The target was NAD kinase (nadK) from Syntrophomonas wolfei subsp. wolfei: MKIILVNNRFKENTEKKAQEIAGQLSALNVEVIIDNGLDEPYAGTVDFIMVLGGDGTMLRAARRYGQRAIPVLGVNMGTVGFLSNIEINELAEYLPLILREEYSLEARMMLEVAVFQQQSLLTRVFCLNELLLRSNSPRMLSFALEISGQKLEPYRGDGLIVSTTTGSTAYSLSAGGPIADPQLDAFIVTPVASHIINKRPLVVSPEREISLHLLEEREAIIGIDGQIKMDFGAENRVLIKRAPHPLLMVNLKAKPFFTSIDRSLQRQ

The starting antibody Fv, with heavy (HC) and light (LC) chains each numbered sequentially: VH: QVQLQQWGAGLLKPSETLSLTCAVYGGSFSSYYWSWIRQPPGKGLEWIGEIYHSGSTNYNPSLKSRVTISVETSKNQFSLKLSSVTAADTAVYYCAREGFLEWSPYGMDVWGRGTLVTVSS VL: DIEMTQSPDSLAVSLGERATINCRSSQSVLYSSNNKNYLAWYQQNPGQPPKLLIYWASTRESGVPDRFSGSGSGTDFTLTISSLQAEDVAVYYCQQYYSTPRTFGQGTKVEIK

Folding the sequences together gives this model.
């Protein structure tokens, strides 16, 4: 059995704990690859991914490995979030179940984000929470939103968020979007400080294609999961689709989403 | 190991339609752009156009309205049609895959062997 | 269209000597967000299809000998063969894939002196 152990190199406690867990797994004849974010993603075949840390570390793991259809377990290291399943002090209790593959999987929709120079693909990235289009200057953006080729009235404001249902409790929520059940597949399109008062958040079928481009020369940024930043100009376009594969989240311990919402949001 | 096999008629008369097919073996057809490139004898390379597995196309403006690239996804094939040929269309025609790594394109990493198409005068 | 201009058109180099080919694009092919130049180099032997040598301006394709290297950024690029071998006699093309149409340089023929 081969496992990737994902941690955050900038939090010393997670690095030390990752080495301890790797040692414990090695003693059980489990091969461990440590991904602390310094190196390129491990390219070889693995059976399981264990994420040590909060939602931010899970977001990086999802971007790196989410399209490989590998089970991913979130292990909380002290900060309560939405994407961990068990606590670090519970890992020894659940380790036998992990090794025997006695767990269920919850699928979480991801976004596929393709950035173009006119008609030419520049890059394609995946994200778990959201894409943010925002101004990179004090000036408002004027931009076009198309949904499956249907052009909406132009937007004017600070930007736009296109999120998954998993991302509905992240930046989309702060911008006025609804909380969504993460078991639903949908896009949530949330304006950011819209100058146009009747621009409301939209909930959109995951089968749609969402396209964004600027309507005038402005410096803008595309943000991915609040962690990746890409310059975006008048010659660029972004296309957003449901990613080919969902993130497969491991469920070892029941974590009722609705009864935990207030506690998880108060932590913010 | 990805391989491209191409075929089609190699000798045409003026005004006929050039028709070539490229089949993809040993790899995924999805998530790649598939290109046609030509090379007149003793001359350089000219990109004709490309197609994505979804059917989306980009064409060289210099070949306006004469080019059609299409895909047969169930057969892992894509094809080139060039209408109203003249002697100037005599060339070796290649199919190629645009490579994709680290979520970005990186040039044409797999090529067909080429098909010489001669347009008689 | 982004025009690609190579220099020289032909080059004769003694075995074991350095060959240098320049390529200039009419517009930048650098995507600043990922810091990648969308430029490739190809080798074409007589009667053969082109073969990818270098991508992203400086990254060597798998199986390409260490004597081949690429450099440059933005609009100015160089392919270097540090020690020319007999099998390196070919035509070399640069190509941009930053925008459509994809465009190639006119080619540089490399011969043994």
């Amino acid at each position: 059995m081969k496992i990737i152990l994902v941690n955050n190199r900038f939090k010393e406690n997670t690095e030390k704990k990752a080495q301890e867990i790797a040692g414990q797994l090695s003693a059980l004849n489990v091969e461990v690859i440590i991904d602390n974010g310094l190196d390129e993603p491990y390219a070889g075949t693995v059976d399981f991914i264990m994420v040590l840390g909060g939602d931010g570390t899970m977001l990086r793991a999802a971007r790196r490995y989410g399209q490989r259809a590998i089970p991913v377990l979130g292990v909380n290291m002290g900060t309560v979030g939405f994407l961990s399943n068990i606590e670090i002090n519970e890992l020894a209790e659940y380790l036998p179940l992990i090794l025997r593959e006695e767990y269920s999987l919850e699928a979480r929709m991801m976004l596929e984000v393709a950035v173009f120079q006119q008609q030419s693909l520049l890059t394609r990235v995946f994200c778990l929470n959201e894409l943010l289009l925002r101004s990179n200057s004090p000036r408002m953006l004027s931009f076009a939103l198309e949904i499956s080729g249907q052009k909406l009235e132009p937007y004017r404001g600070d930007g736009l968020i296109v999120s998954t249902t998993t991302g509905s409790t992240a930046y989309s929520l702060s911008a006025g979007g609804p909380i969504a059940d993460p078991q639903l597949d949908a896009f949530i399109v949330t304006p950011v400080a819209s100058h146009i008062i009747n621009k409301r958040p939209l909930v959109v079928s995951p089968e749609r294609e969402i396209s964004l481009h600027l309507l005038e020369e402005r410096e803008a940024i595309i943000g991915i999961d609040g962690q990746i930043k890409m310059d975006f100009g008048a010659e660029n376009r972004v296309l957003i689709k449901r990613a080919p594969h969902p993130l497969l989240m491991v469920n070892l311990k029941a974590k009722p989403f609705f009864t935990s919402i207030d506690r998880s949001l108060q932590r913010q | 190991q990805v391989q491209l096999q191409q075929w089609g008629a190699g000798l045409l008369k003026p005004s006929e339609t050039l028709s070539l097919t490229c089949a993809v073996y040993g790899g995924s057809f999805s998530s790649y752009y598939w290109s046609w490139i030509r090379q007149p004898p003793g001359k350089g390379l000219e990109w004709i156009g490309e197609i994505y597995h979804s059917g989306s196309t980009n064409y060289n403006p210099s070949l306006k309205s004469r080019v059609t690239i299409s895909v047969e996804t169930s057969k892992n094939q894509f094809s080139l049609k060039l209408s109203s040929v003249t002697a100037a269309d005599t060339a070796v025609y290649y199919c190629a895959r645009e490579g994709f790594l680290e979520w970005s394109p990186y040039g044409m990493d797999v090529w067909g062997r080429g098909t010489l198409v001669t347009v008689s005068s | 269209d982004i025009e690609m201009t190579q220099s020289p058109d032909s080059l004769a180099v003694s075995l074991g000597e350095r060959a240098t080919i320049n390529c200039r694009s009419s517009q930048s092919v650098l995507y600043s967000s990922n810091n990648k130049n969308y430029l490739a180099w190809y080798q074409q032997n007589p009667g053969q299809p082109p073969k990818l040598l270098i991508y992203w301006a400086s990254t060597r394709e798998s199986g390409v000998p260490d004597r081949f290297s690429g450099s440059g950024s933005g609009t100015d690029f160089t392919l270097t063969i540090s020690s020319l071998q007999a099998e390196d006699v070919a035509v070399y093309y640069c190509q941009q894939y930053y925008s459509t149409p994809r465009t190639f340089g006119q080619g540089t023929k490399v011969e043994i002196k």

All structures and binding effects described here were computed, and none was tested experimentally.

The first mutant was HC S31G+S54R. HC S31 grazed target R124, while HC S54 had no steady partner. The predicted binding verdict was strongly unfavorable. No reliable pose emerged, so contacts could not explain the loss, and the starting design remained the running best.

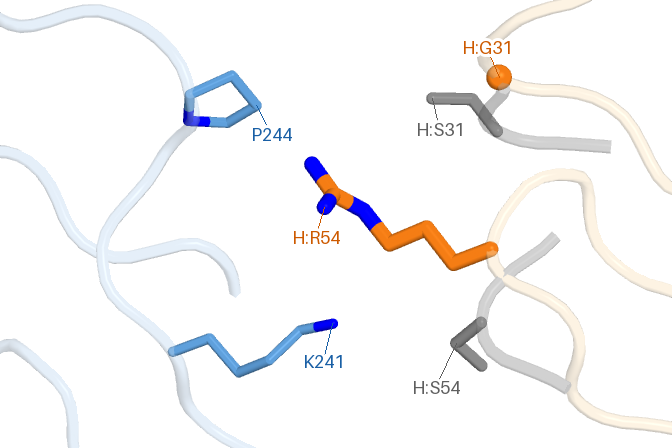
HC S31G+S54R with target K241 and P244, showing old side chains in gray, new ones in orange and target residues in blue. Each close-up shows one of several predicted models, with close polar atoms joined by dashes; the text follows the consensus of the predictions, so the two can differ.

HC S31G+W103F repeated the glycine and replaced a tryptophan that lay against target R124 and F126, its backbone hydrogen-bonded to T123 and R124. The modeled complex was more stable, making this the running best. Phenylalanine kept the backbone bonds and packed against target R124 and V125. The smaller ring may have fitted well, but neither replacement was tested alone.

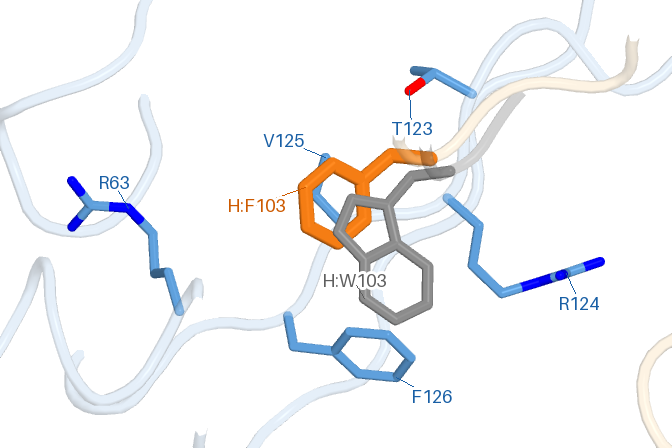
HC W103F with target T123, R124, V125 and F126.

HC F103W+P105V restored the tryptophan and replaced a proline that brushed target L121 and L122. Our model estimated that binding was greatly diminished. Without a trustworthy pose, the cause remained unclear.

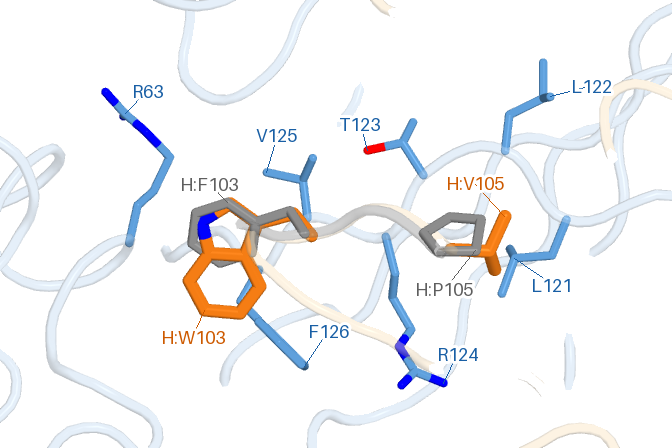
HC F103W+P105V with target L121 through F126.

HC E102T+F103W paired the same tryptophan with removal of a glutamate near the like-charged target E40. If these replacements were made, binding would probably be compromised. Threonine only grazed target E40, and tryptophan met V125 and I228. Relieving charge repulsion was apparently insufficient in this combination.

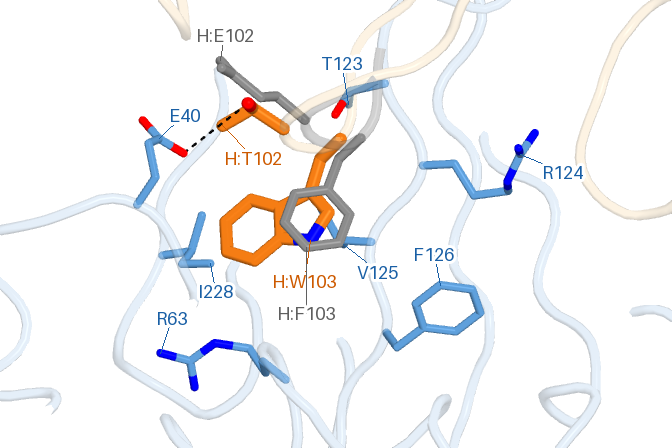
HC E102T+F103W with target E40, V125 and I228.

HC F103W+P105L again changed the ring on target R124 and V125 and the proline beside L121 and L122. The computed verdict was favorable, and this became the running best. Leucine made little contact, but the pose shifted: HC W103 reached target I228 and M230, HC Y52 hydrogen-bonded to target E112, and HC S30 met target P244. Some hydrogen bonds to target Q117, Q119 and S120 disappeared. Since valine had fared much worse in the same background, leucine plausibly acted through loop shape, lacking valine's restrictive branch beside the backbone.

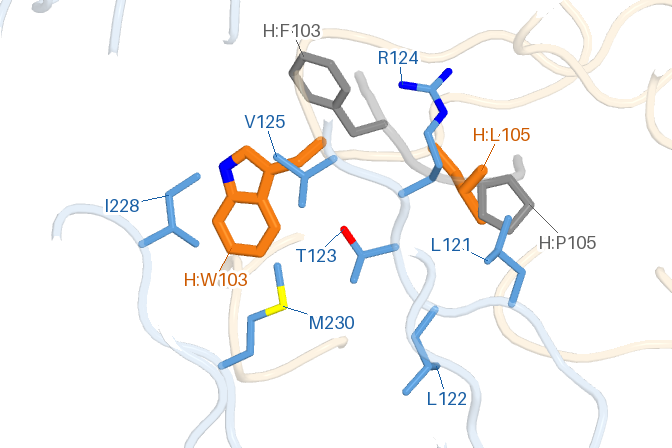
HC F103W+P105L with target L121, L122, I228 and M230.

HC E102K+L105P restored proline beside target L121 and L122 and reversed a charge that now formed salt bridges with target R63 and R64. The complex was predicted to be far less stable. Lysine lay against target E40, and the pose shifted, separating HC W103 from target M230. A positive charge may have been poorly suited to the nearby arginines, though the proline's share was unresolved.

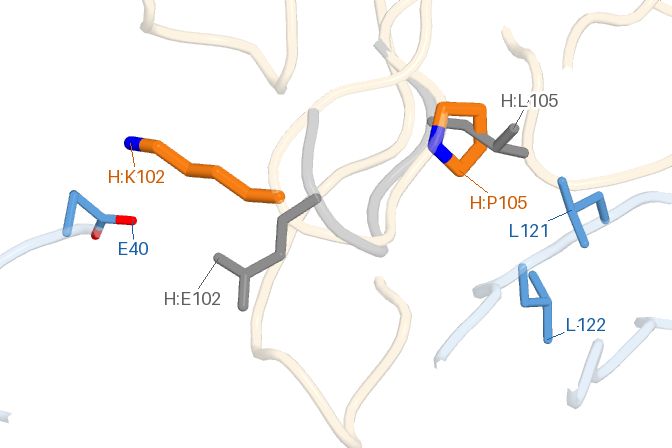
HC E102K+L105P with target E40, L121 and L122, the old binder overlaid on the new pose.

HC Y33F+L105P combined the proline with removal of the hydroxyl from a tyrosine resting on target L121. Our model estimated weaker binding. Phenylalanine scarcely reached L121, and the pose moved, losing a hydrogen bond to target E112. Either the looser packing or the movement could have been responsible.

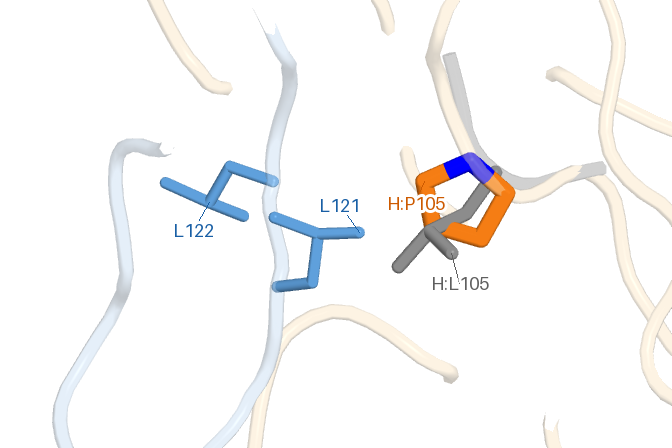
HC L105P with target L121 and L122, the old binder overlaid on the new pose.

HC S56I+L105P coupled the proline with replacement of a serine lacking steady target contact. Binding was expected to be severely compromised. Isoleucine found no partner either, while proline packed against target L121 and HC Y33 lost its hold there as the pose shifted. These contacts did not readily explain so large a loss.

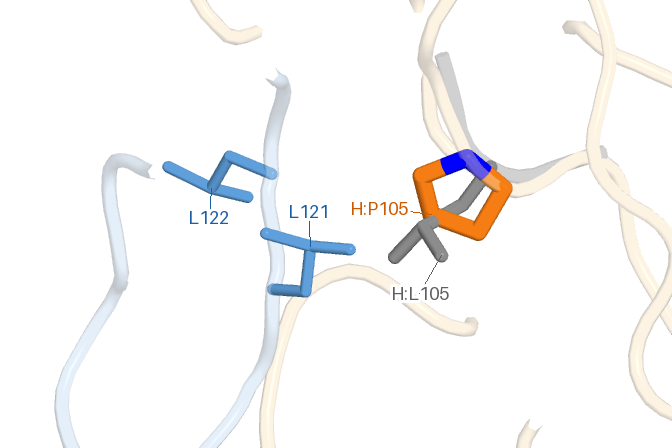
HC L105P beside target L121 and L122, with the old binder superposed on the new pose.

In HC S54E+F100L+L105P with LC S99T, the outgoing phenylalanine packed against target L121 and R124, while the HC and LC serines grazed target K241 and S120, respectively. The predicted verdict was neutral, and the running best stood. In a shifted pose, HC E54 formed a salt bridge with target K241, albeit near E209, and LC T99 hydrogen-bonded to target Q118. HC L100 only brushed target L121, so polar gains may have offset lost aromatic packing.

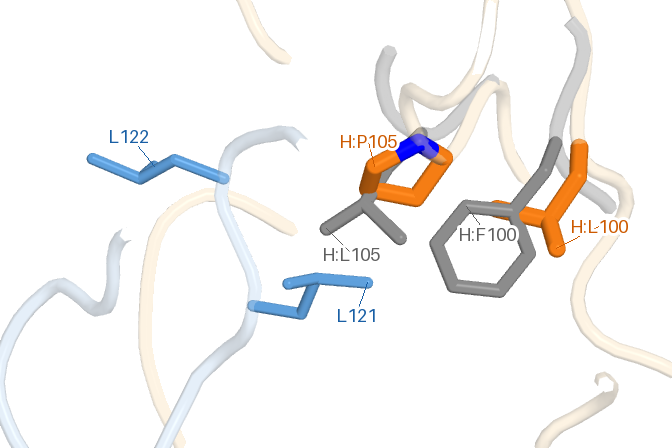
HC F100L+L105P with target L121 and L122, the old binder overlaid on the new pose.

HC S54E+E102H+L105P with LC N34Y revisited the serine near target K241, the glutamate bridging R63 and R64, and the leucine beside L121, and also replaced an unengaged asparagine. The modeled complex was more stable, and all these replacements entered the running best. The pose shifted, with HC E54 bridging to target K241 and HC H102 hydrogen-bonding to target E40. LC Y34 hydrogen-bonded to target T123 and packed against T123 and M230. Exchanging repulsion for a hydrogen bond and covering more surface probably helped, although no replacement was isolated.

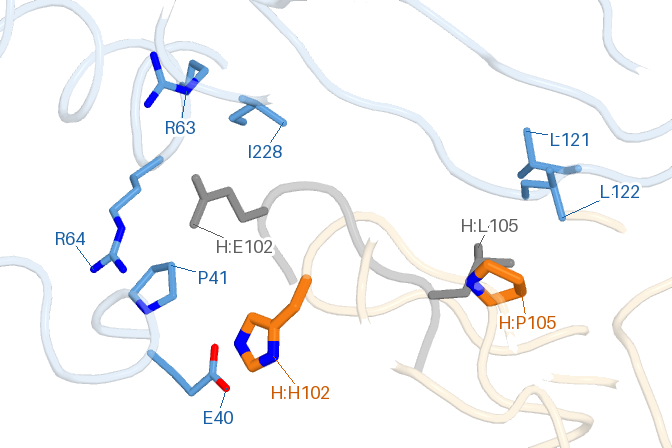
HC E102H+L105P with target E40, R63, R64, L121 and L122.

HC S104T with LC S32R+T100V replaced serines lightly touching target L122 and D231, respectively, and a threonine resting on target S120. Our model estimated essentially unchanged binding, and the mutant was set aside. Threonine and valine preserved the local contacts, while arginine found no steady partner. These positions seemed tolerant, even though HC H102 lost its bond to target E40.

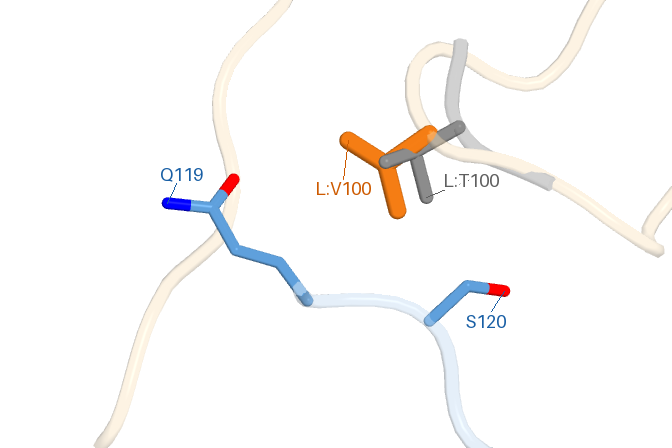
LC T100V with target Q119 and S120.

HC Y52W with LC Y34F+S99T replaced tyrosines hydrogen-bonded to target R124 and T123, respectively, and the serine grazing S120. With these replacements, binding would probably be slightly compromised. Both new rings still packed, and LC F34 also reached target I228, but the tyrosines' hydrogen bonds vanished. Extra packing may have nearly compensated.

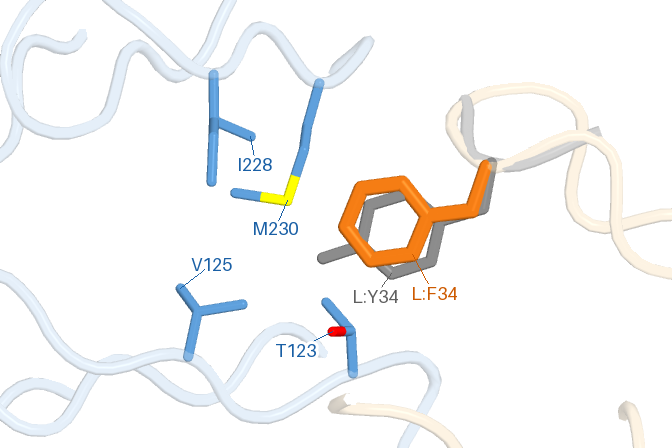
LC Y34F with target T123, I228 and M230.

HC E54S+H102Y with LC Y34N altered the partners of target K241, E40 and T123. The computed verdict was unfavorable. HC Y102 lay against target E40 and P41 without a hydrogen bond, the restored serine made no steady contact, and the asparagine merely brushed target L122. The original trio thus appeared useful collectively.

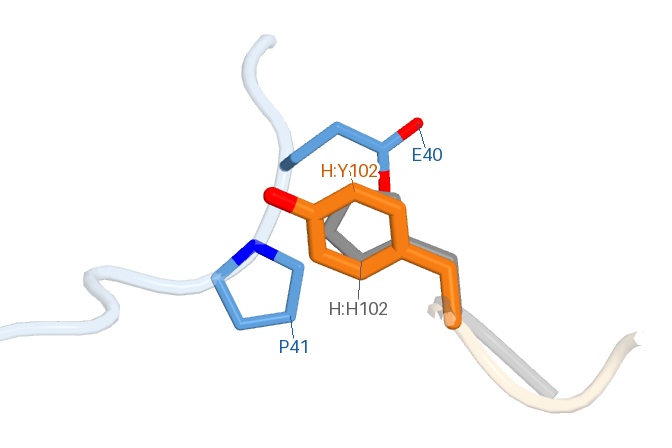
HC H102Y with target E40 and P41.

HC E50T with LC Y34F+S99T replaced a glutamate lacking steady target contact, along with the tyrosine on target T123 and the serine near S120. The complex was predicted to be less stable. LC F34 again packed without hydrogen bonding, LC T99 bonded to target Q118, and LC T100 lost its packing on target S120. The missing hydroxyl may have contributed, as may an indirect effect of HC T50.

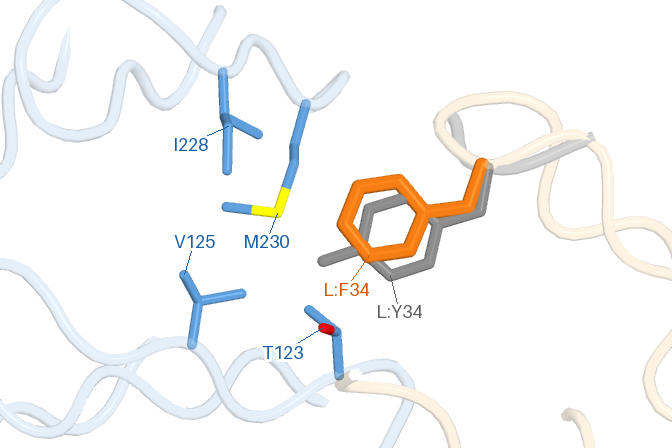
LC Y34F beside target T123, V125, I228 and M230.

HC E50Q+H102Q replaced that same glutamate and the histidine bonded to target E40. Our model estimated about the same binding, leaving the running best in place. HC Q50 remained unengaged, and HC Q102 touched target E40 without a hydrogen bond, suggesting that this bond was dispensable.

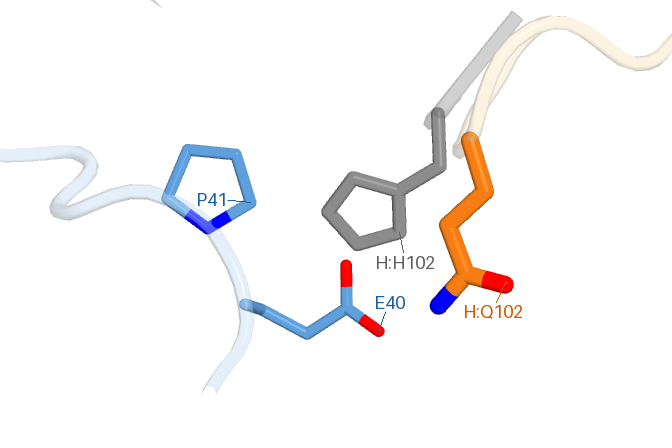
HC H102Q with target E40 and P41.

The best design overall carried HC S31G+S54E+E102H and LC N34Y, and was predicted to bind far better than the start, with a confidently modeled interface: VH: QVQLQQWGAGLLKPSETLSLTCAVYGGSFSGYYWSWIRQPPGKGLEWIGEIYHEGSTNYNPSLKSRVTISVETSKNQFSLKLSSVTAADTAVYYCAREGFLHWSPYGMDVWGRGTLVTVSS VL: DIEMTQSPDSLAVSLGERATINCRSSQSVLYSSYNKNYLAWYQQNPGQPPKLLIYWASTRESGVPDRFSGSGSGTDFTLTISSLQAEDVAVYYCQQYYSTPRTFGQGTKVEIK

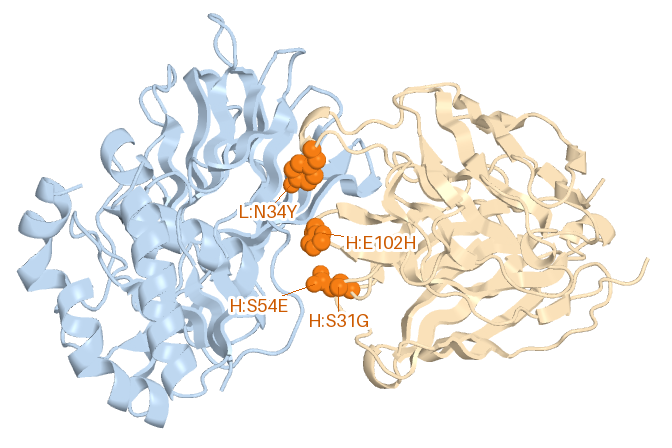
The final complex, with the target pale blue, the binder pale orange and side chains differing from the start as orange spheres.

The predictions favored a binder that gripped the target's largely strand-forming stretch from Q117 to V125 with aromatic rings and hydrogen bonds. HC Y33 and F100 covered target L121, LC Y31, Y38 and Y98 surrounded target L122, and HC Y52 engaged target R124. HC position 103 accommodated tryptophan or phenylalanine, with its backbone bonded to target T123 and R124. Polar contacts from HC N58 and LC Y98 and R102 secured target Q117, Q119 and S120.

Around this core, the favored combination was glutamate at HC 54 for target K241, histidine or perhaps glutamine at HC 102 beside target E40, and tyrosine at LC 34 for target T123 and M230. The predictions discouraged arginine at HC 54, isoleucine at HC 56, lysine at HC 102, valine at HC 105, and loss of the tyrosine hydroxyl at HC 33 or LC 34, although each was seen only alongside other replacements.